Variants of a minibinder against a Streptomyces anti-anti-sigma factor

Target, an anti-anti-sigma factor from Streptomyces: MVKRGQTFEEVIPPAVAYSRADGELWVIGLRGHLDPDELDTVEDATEDALVRWTGPLVFDLREVGFCDSSLLNHLLRTARRRNVGIFGGDVTVRRLLELTGADRLLPSHPDLESARAALSTLPRQARP

Starting binder: QSIYERMFYGELNYEELKEEIEKAKAEYEKAKARGELSEDYLMIKRLNADAMSDYIEEFEDEEEKAELQEMLDDLKEELRNN

Folding the sequences together gives this model.
């Protein structure tokens, strides 16, 4: 829920910590609990990356406090359009992907360089 | 092969997806009756339902899309209300 015009004394970190090219990858760093309004911001940053970048994308989940079905669905939708990897997700992220059977579609890597190595060997393809 | 892989590769036609929705509703009702609706279970089923809803929008037949979304809406409401 977004409260327009309300002021809170708490610091609210941005949902998208960074989004930029990094060698052959475009890397998008996420943070926070990603409520619906924050997820909209992530979706916008992802679309901007897809317009600017034809190569693989990687999502850095190291600062994500909670990964729910909405975030995972966004990542899986993105994986239909580009080769996508993630790193830094906690054990909950890996467990949910394995339990849903989506782990083969959204590979989880231990770090950025592992993701880079795996994604650099894949053909560049978008899928319908 | 998981339902995600089938949807990811476009391998579900109208009749197969209709069966998957009916199967998902039946499985939910069984789990509900047994008191087995853990938070993990609900998160997985919400993810599946959301993915099916997105996949349905790729069909060309408007009557099939409307029917499938209506069938799925009942399940989505149940999952949201738990």
């Amino acid at each position: 829920m977004v409260k327009r015009g309300q002021t809170f004394e708490e610091v609210i970190p941005p949902a998208v910590a960074y989004s930029r090219a990094d060698g052959e990858l475009w890397v998008i760093g996420l943070r926070g609990h990603l409520d619906p309004d924050e997820l909209d911001t992530v979706e916008d940053a992802t679309e901007d990356a897809l317009v600017r970048w034809t190569g693989p994308l990687v999502f850095d989940l190291r600062e994500v406090g909670f990964c729910d079905s909405s975030l995972l669905n966004h990542l899986l939708r993105t994986a239909r359009r580009r080769n996508v990897g993630i790193f830094g997700g906690d054990v909950t992220v890996r467990r949910l992907l394995e339990l849903t059977g989506a782990d083969r579609l959204l590979p989880s890597h231990p770090d950025l360089e592992s993701a880079r190595a795996a994604l650099s060997t894949l053909p560049r393809q978008a899928r319908p | 092969q998981s339902i995600y892989e089938r949807m990811f590769y476009g391998e579900l036609n109208y009749e197969e997806l209709k069966e998957e929705i009916e199967k998902a509703k039946a499985e939910y009702e069984k789990a509900k009756a047994r008191g087995e609706l853990s938070e993990d279970y609900l998160m997985i089923k919400r993810l599946n339902a959301d993915a099916m809803s997105d996949y349905i929008e790729e069909f060309e037949d408007e009557e099939e899309k409307a029917e499938l979304q209506e069938m799925l809406d009942d399940l989505k409401e149940e999952l949201r209300n738990n």

All structures and binding outcomes described here were predicted computationally, and none was measured.

(1) The edit E39P replaced a glutamate in binder helix 3 that had no lasting contact with the target. Predicted binding was essentially unchanged. The proline did not engage the target either, which probably explains the indifference. The starting design remained the incumbent, that is, the best design so far and the basis for the next variant.

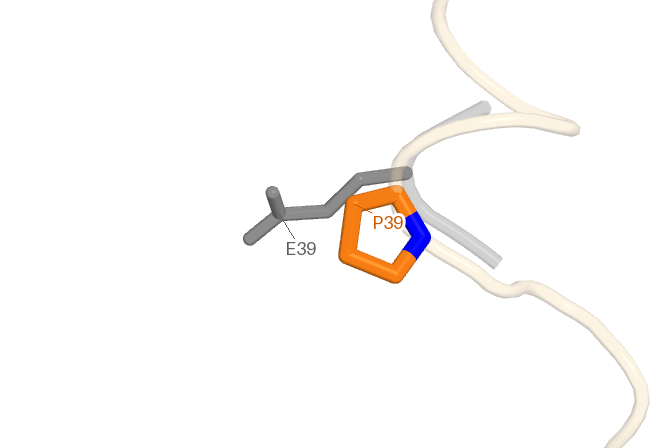
E39P, with the old side chain in gray and the new one in orange; target residues, blue in the close-ups, are too distant to appear here. Here and below, any dashes link polar atoms that lie close in one sampled model; the text follows the consensus of the predictions, so the two can differ.

(2) I44A/D50L altered two positions in helix 3. Binder I44 had rested against target L99 and T100, while binder D50 had only grazed target S69 and N73. The variant was predicted to bind far better and became the incumbent. L50 now sat against target S69 and N73, and the small A44 lightly touched target L96, L99 and T100. Binder M43 gained a backbone hydrogen bond with target S69 and binder L47 reached target L76, although the salt bridge from binder E5 to target R104 was lost. Leucine probably covered this uncharged patch without the cost of stripping water from a carboxylate, but this variant alone could not apportion the gain between the edits.

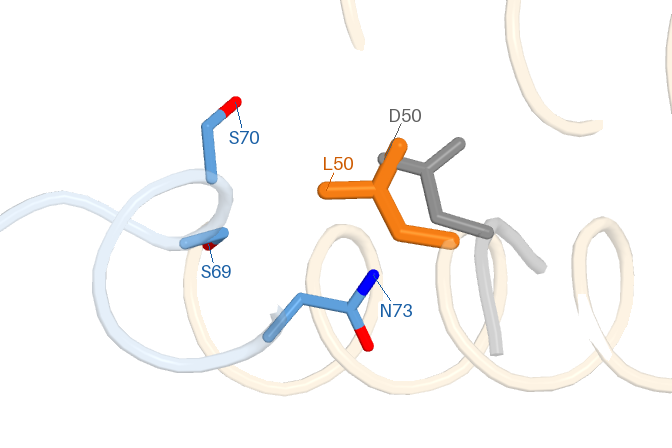
D50L beside target S69, S70 and N73.

(3) In S2Y/E58Y, tyrosines replaced binder S2, a loop residue hydrogen-bonded to the backbone of target G101, and binder E58, which formed a salt bridge from helix 3 to target R80. The pair was predicted to bind worse and was not kept. Y2 made no consistent contact, and Y58 lay against target R80 without being able to complement its charge. Losing either polar interaction could have caused the decline.

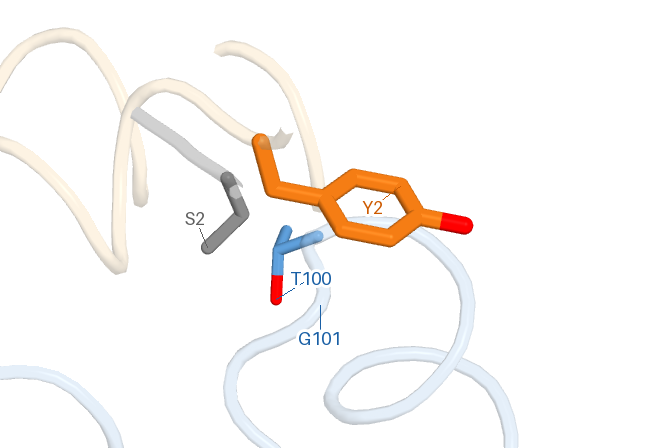
S2Y with target T100 and G101.

(4) D40S/L47Q changed two residues of helix 3: D40, salt-bridged to target R95, and L47, nestled among target S69, L72, N73 and L76. This variant was predicted to bind far worse, and the incumbent stood. The binder could not be placed reliably on the target, so no new contacts could be described. A polar amide would plausibly be unwelcome between the target's leucines, though removal of the salt bridge may also have contributed.

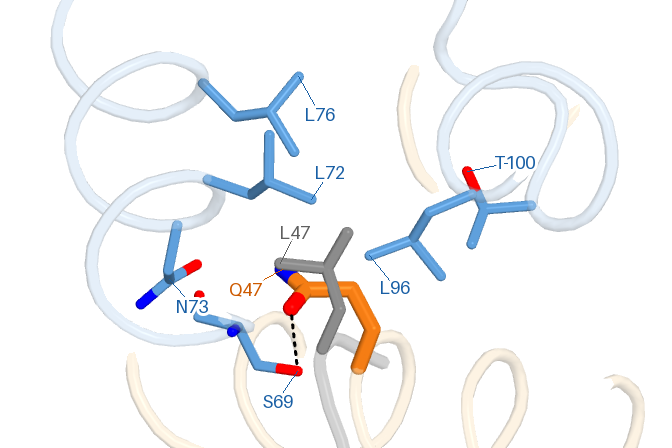
L47Q shown with target S69, L72, N73, L76, L96 and T100.

(5) R46K exchanged one positive side chain for another at a helix 3 position that just brushed target S69. The prediction showed no appreciable change in binding, and the edit was dropped. Lysine made the same faint contact, suggesting that little depended on the arginine's guanidinium group. Elsewhere, binder E5 regained its salt bridge with target R104, while binder S2 fitted less closely against target G101.

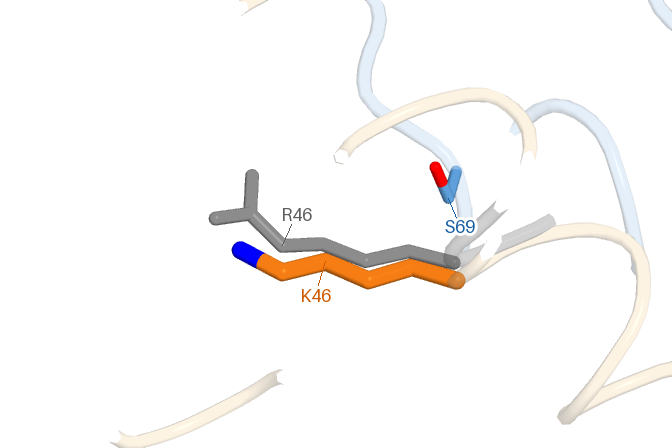
R46K next to target S69.

(6) D40L put a leucine in place of the helix 3 aspartate that paired with target R95. The resulting design was predicted to bind better and took over as the incumbent. L40 lay against target R95, L96 and L99. Binder M43 traded a contact with target D68 for one with T92, and the salt bridge between binder E5 and target R104 reappeared. The two target leucines and the aliphatic stem of the arginine apparently offered a nonpolar surface, and covering it seems to have been worth more than the original charge pair.

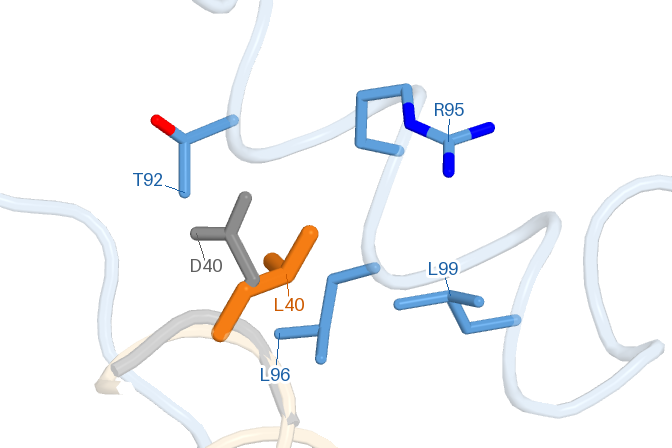
D40L among target T92, R95, L96 and L99.

(7) L40F/L47F introduced aromatic rings at two helix 3 sites. Binder L40 had contacted target R95, L96 and L99, and binder L47 had contacted target S69, L72, N73, L76 and T100. Predicted binding was far worse, so both leucines stayed. F40 kept the same partners and added target T92. F47 held on to target L72, N73 and L76 but exchanged S69 and T100 for L96 and A102. The contacts alone did not explain so large a decline; one or both rigid rings may have been too bulky for the helix to seat well.

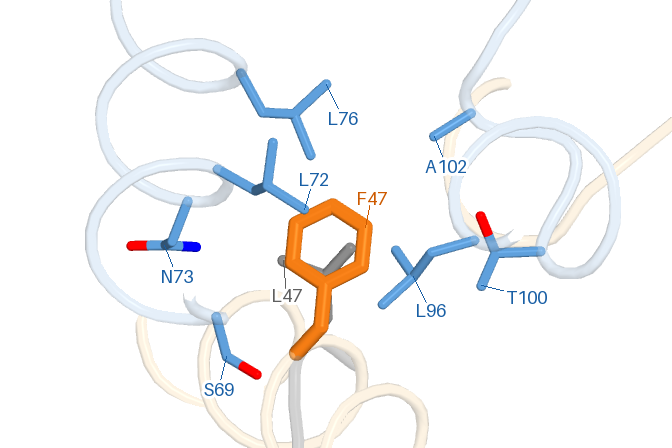
L47F with target S69, L72, N73, L76, L96, T100 and A102.

(8) L50D returned the starting aspartate to helix 3, where the leucine lay across target S69, S70 and N73. The variant was predicted to bind far worse and was discarded. D50 only skimmed target S69 and N73, and the backbone hydrogen bond between binder M43 and target S69 disappeared. This single edit isolated position 50 and suggested that leucine had supplied much of the gain in variant 2. Although serine and asparagine are polar, this patch appeared to favor close nonpolar cover over a negative charge.

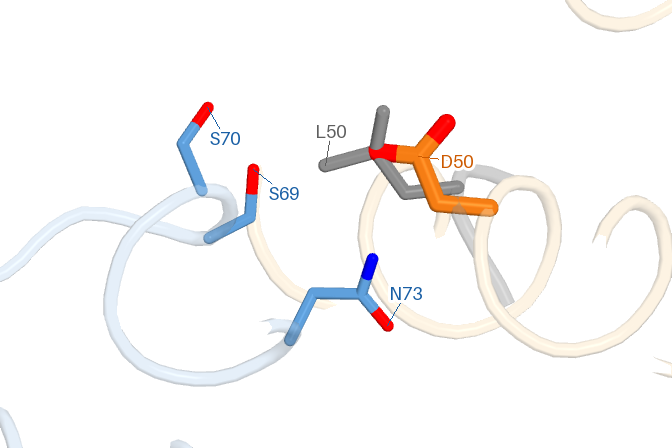
L50D facing target S69, S70 and N73.

(9) Y4A removed the aromatic ring of a helix 1 residue that leaned on target L76 and A102. With alanine, the design was predicted to bind better, and it became the incumbent. A4 made only glancing contacts with target T100, A102 and L105, so added contact did not account for the improvement. The tyrosine may have crowded this part of the interface, or alanine's strong helical preference may have steadied the start of helix 1.

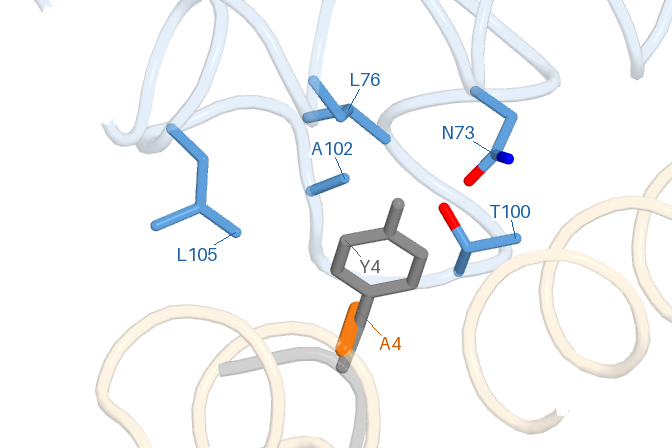
Y4A near target N73, L76, T100, A102 and L105.

(10) R46K/M71L combined an edit in helix 3, where R46 lightly touched target S69, with one in helix 4, where M71 had no stable target contact. The variant was predicted to bind about as well as the incumbent, which was retained. K46 still only grazed target S69 and L71 found no partner, as might be expected of conservative edits outside the main contact surface.

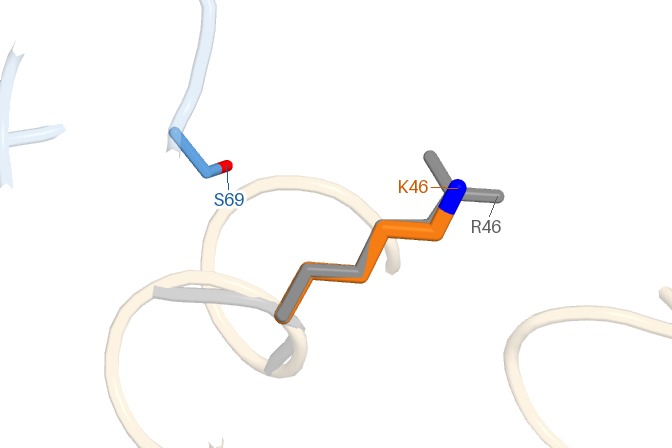
R46K and the neighboring target S69.

(11) A4P/L50Q acted on helices 1 and 3. Binder A4 had been in slight contact with target T100, A102 and L105, and binder L50 had covered target S69, S70 and N73. Binding was predicted to be far worse, and neither edit was carried forward. P4 pressed against target T100 and A102, while Q50 retained only target N73. Binder S2 settled against target G101, but binder Y9 left target L105, and the backbone hydrogen bonds linking binder F8 to target R80 and binder M43 to target S69 were lost. The latter loss echoed L50D and pointed to the polar residue at position 50, although proline could also have distorted helix 1.

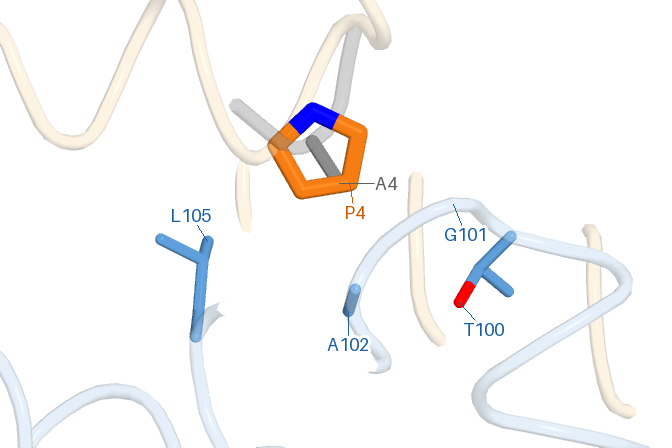
A4P alongside target T100, G101, A102 and L105.

(12) M7L replaced a helix 1 methionine that only just reached target R80. It made no real difference to predicted binding and was not adopted. Leucine touched target R80 just as lightly, which suggested a peripheral role for this position. Binder S2 lost its hydrogen bond to the backbone of target G101 at no evident cost, so that bond may be dispensable.

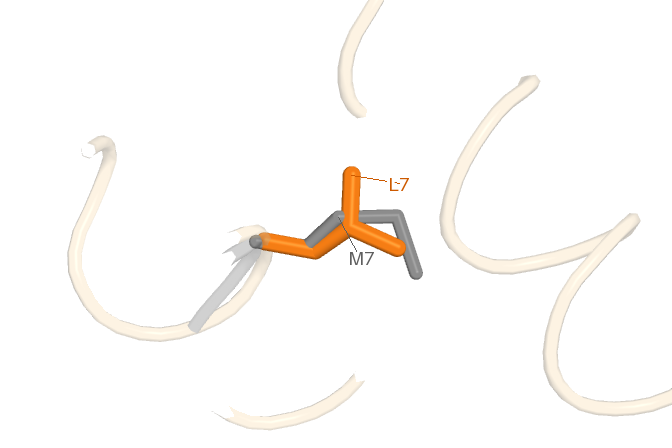
M7L, with no target residue near enough to be drawn.

(13) F8I/N48T edited helices 1 and 3. Binder F8 had lain against target A79, R80 and L105 and made a backbone hydrogen bond with R80, whereas binder N48 had merely brushed target T100. The combination was predicted to bind far worse, leaving the incumbent in place. I8 still met target R80 and L105 but lost A79 and the hydrogen bond, and T48 remained marginal. Binder L50 also lost target S70, while binder S2 gained contact with target G101. The shorter, β-branched isoleucine probably could not span the surface covered by the ring, but an effect of threonine on helix 3 could not be excluded.

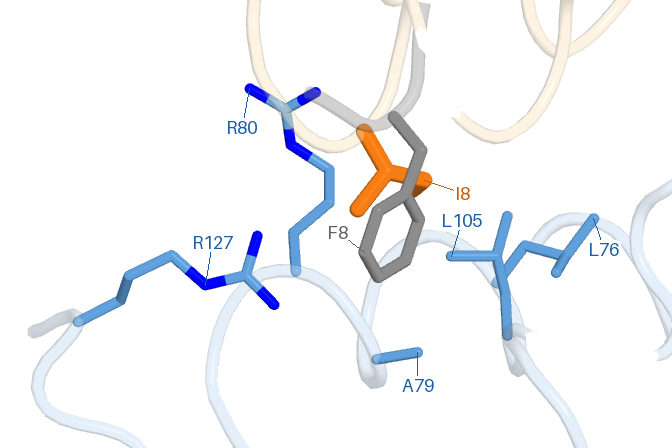
F8I with target L76, A79, R80, L105 and R127.

(14) A51M lengthened a helix 3 side chain that had made faint contact with target N73. Predicted binding stayed level, and alanine was kept. M51 reached target L76 and binder S2 gained contact with target G101, but binder L50 no longer rested on target S70. There appeared to be room for methionine, with the gains and the loss perhaps cancelling.

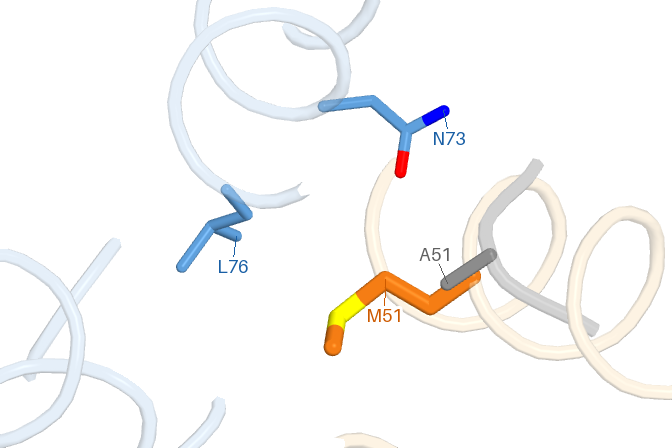
A51M beside target N73 and L76.

(15) I3L swapped isomeric side chains at a helix 1 position with no persistent target contact. The variant was predicted to bind much like the incumbent and did not replace it. L3 likewise failed to engage the target, the likely reason for the neutral result, although the adjacent binder S2 nestled against target G101.

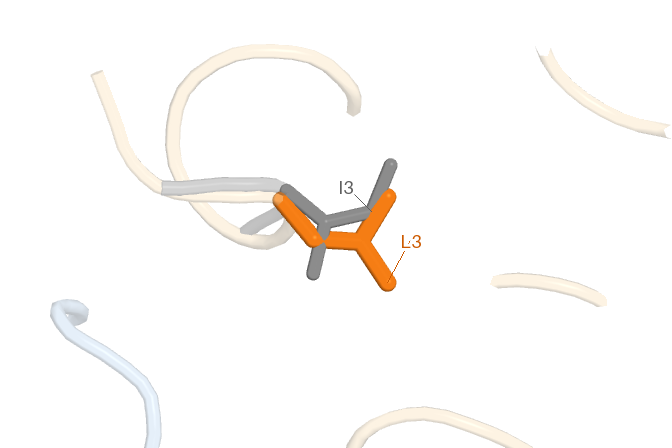
I3L, with no target residue within drawing range.

(16) R46K was tested alone again, now in the incumbent carrying L40 and A4, where binder R46 still skimmed target S69. No meaningful shift in binding was predicted, and arginine was retained. This time lysine made fuller contact with target S69, but that contact apparently added little.

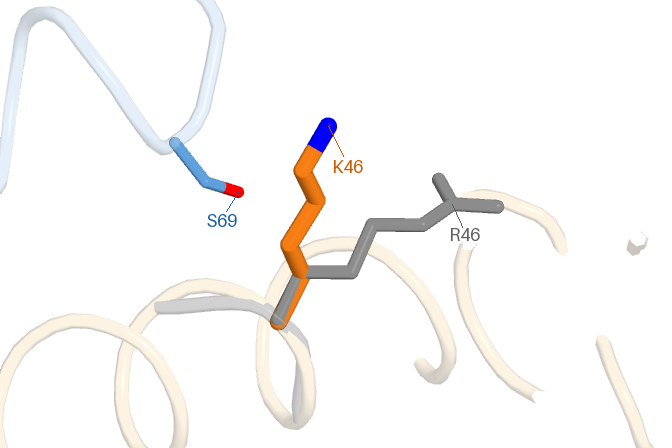
R46K shown against target S69.

(17) R46K/N81Q paired the same helix 3 edit, at the fringe of target S69, with replacement of a helix 4 asparagine that had no regular target partner. Binding was predicted to be about the same, and the incumbent was unchanged. K46 rested on target S69, and Q81 remained unengaged. Both edits preserved the character of the side chain, which probably explains why they were tolerated.

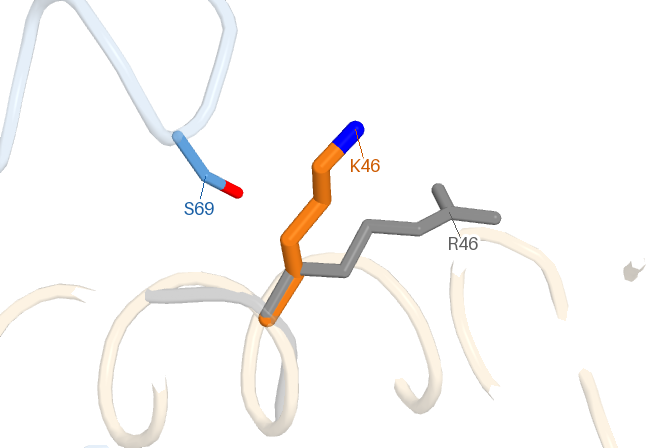
R46K in the vicinity of target S69.

The best design overall was variant 9, which carried Y4A/D40L/I44A/D50L. It was predicted to bind far better than the starting design, and its interface was modelled with confidence.

Final binder: QSIAERMFYGELNYEELKEEIEKAKAEYEKAKARGELSELYLMAKRLNALAMSDYIEEFEDEEEKAELQEMLDDLKEELRNN

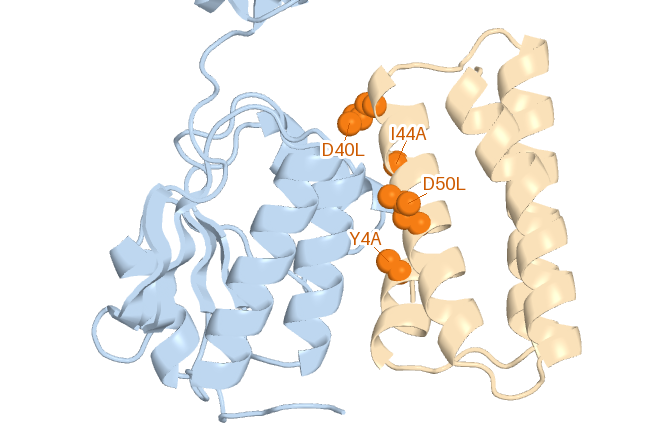
The whole final complex, with the target in pale blue, the binder in pale orange and the side chains that differ from the start as orange spheres.

The predictions favored a binder whose helix 3 presented a stripe of medium-sized nonpolar side chains. Binder L40 covered target R95, L96 and L99; binder M43 met target F66, T92 and L96 and made a backbone hydrogen bond with S69; binder L47 sat among target S69, L72, N73 and L76; and binder L50 covered target S69, S70 and N73. The evidence was clearest at positions 40 and 50, where single edits favored leucine over aspartate, even when the aspartate formed a salt bridge. Binder A44 fitted against target L99, although its contribution was never isolated. Acidic residues lay beyond the stripe, with binder D54 engaging target N73 and R77 and binder E58 pairing with target R80; neither was tested alone.

On helix 1, the predictions favored alanine over tyrosine at position 4 and supported keeping the ring of F8 against target A79, R80 and L105, with binder E5 and Y9 also contacting L105. Besides aspartate at 40 or 50, they argued against glutamine at 47 or 50, phenylalanines at 40 and 47, and giving up F8 or E58, though each of these cautions came from paired edits. Conservative edits at the rim or away from the target brought no predicted benefit.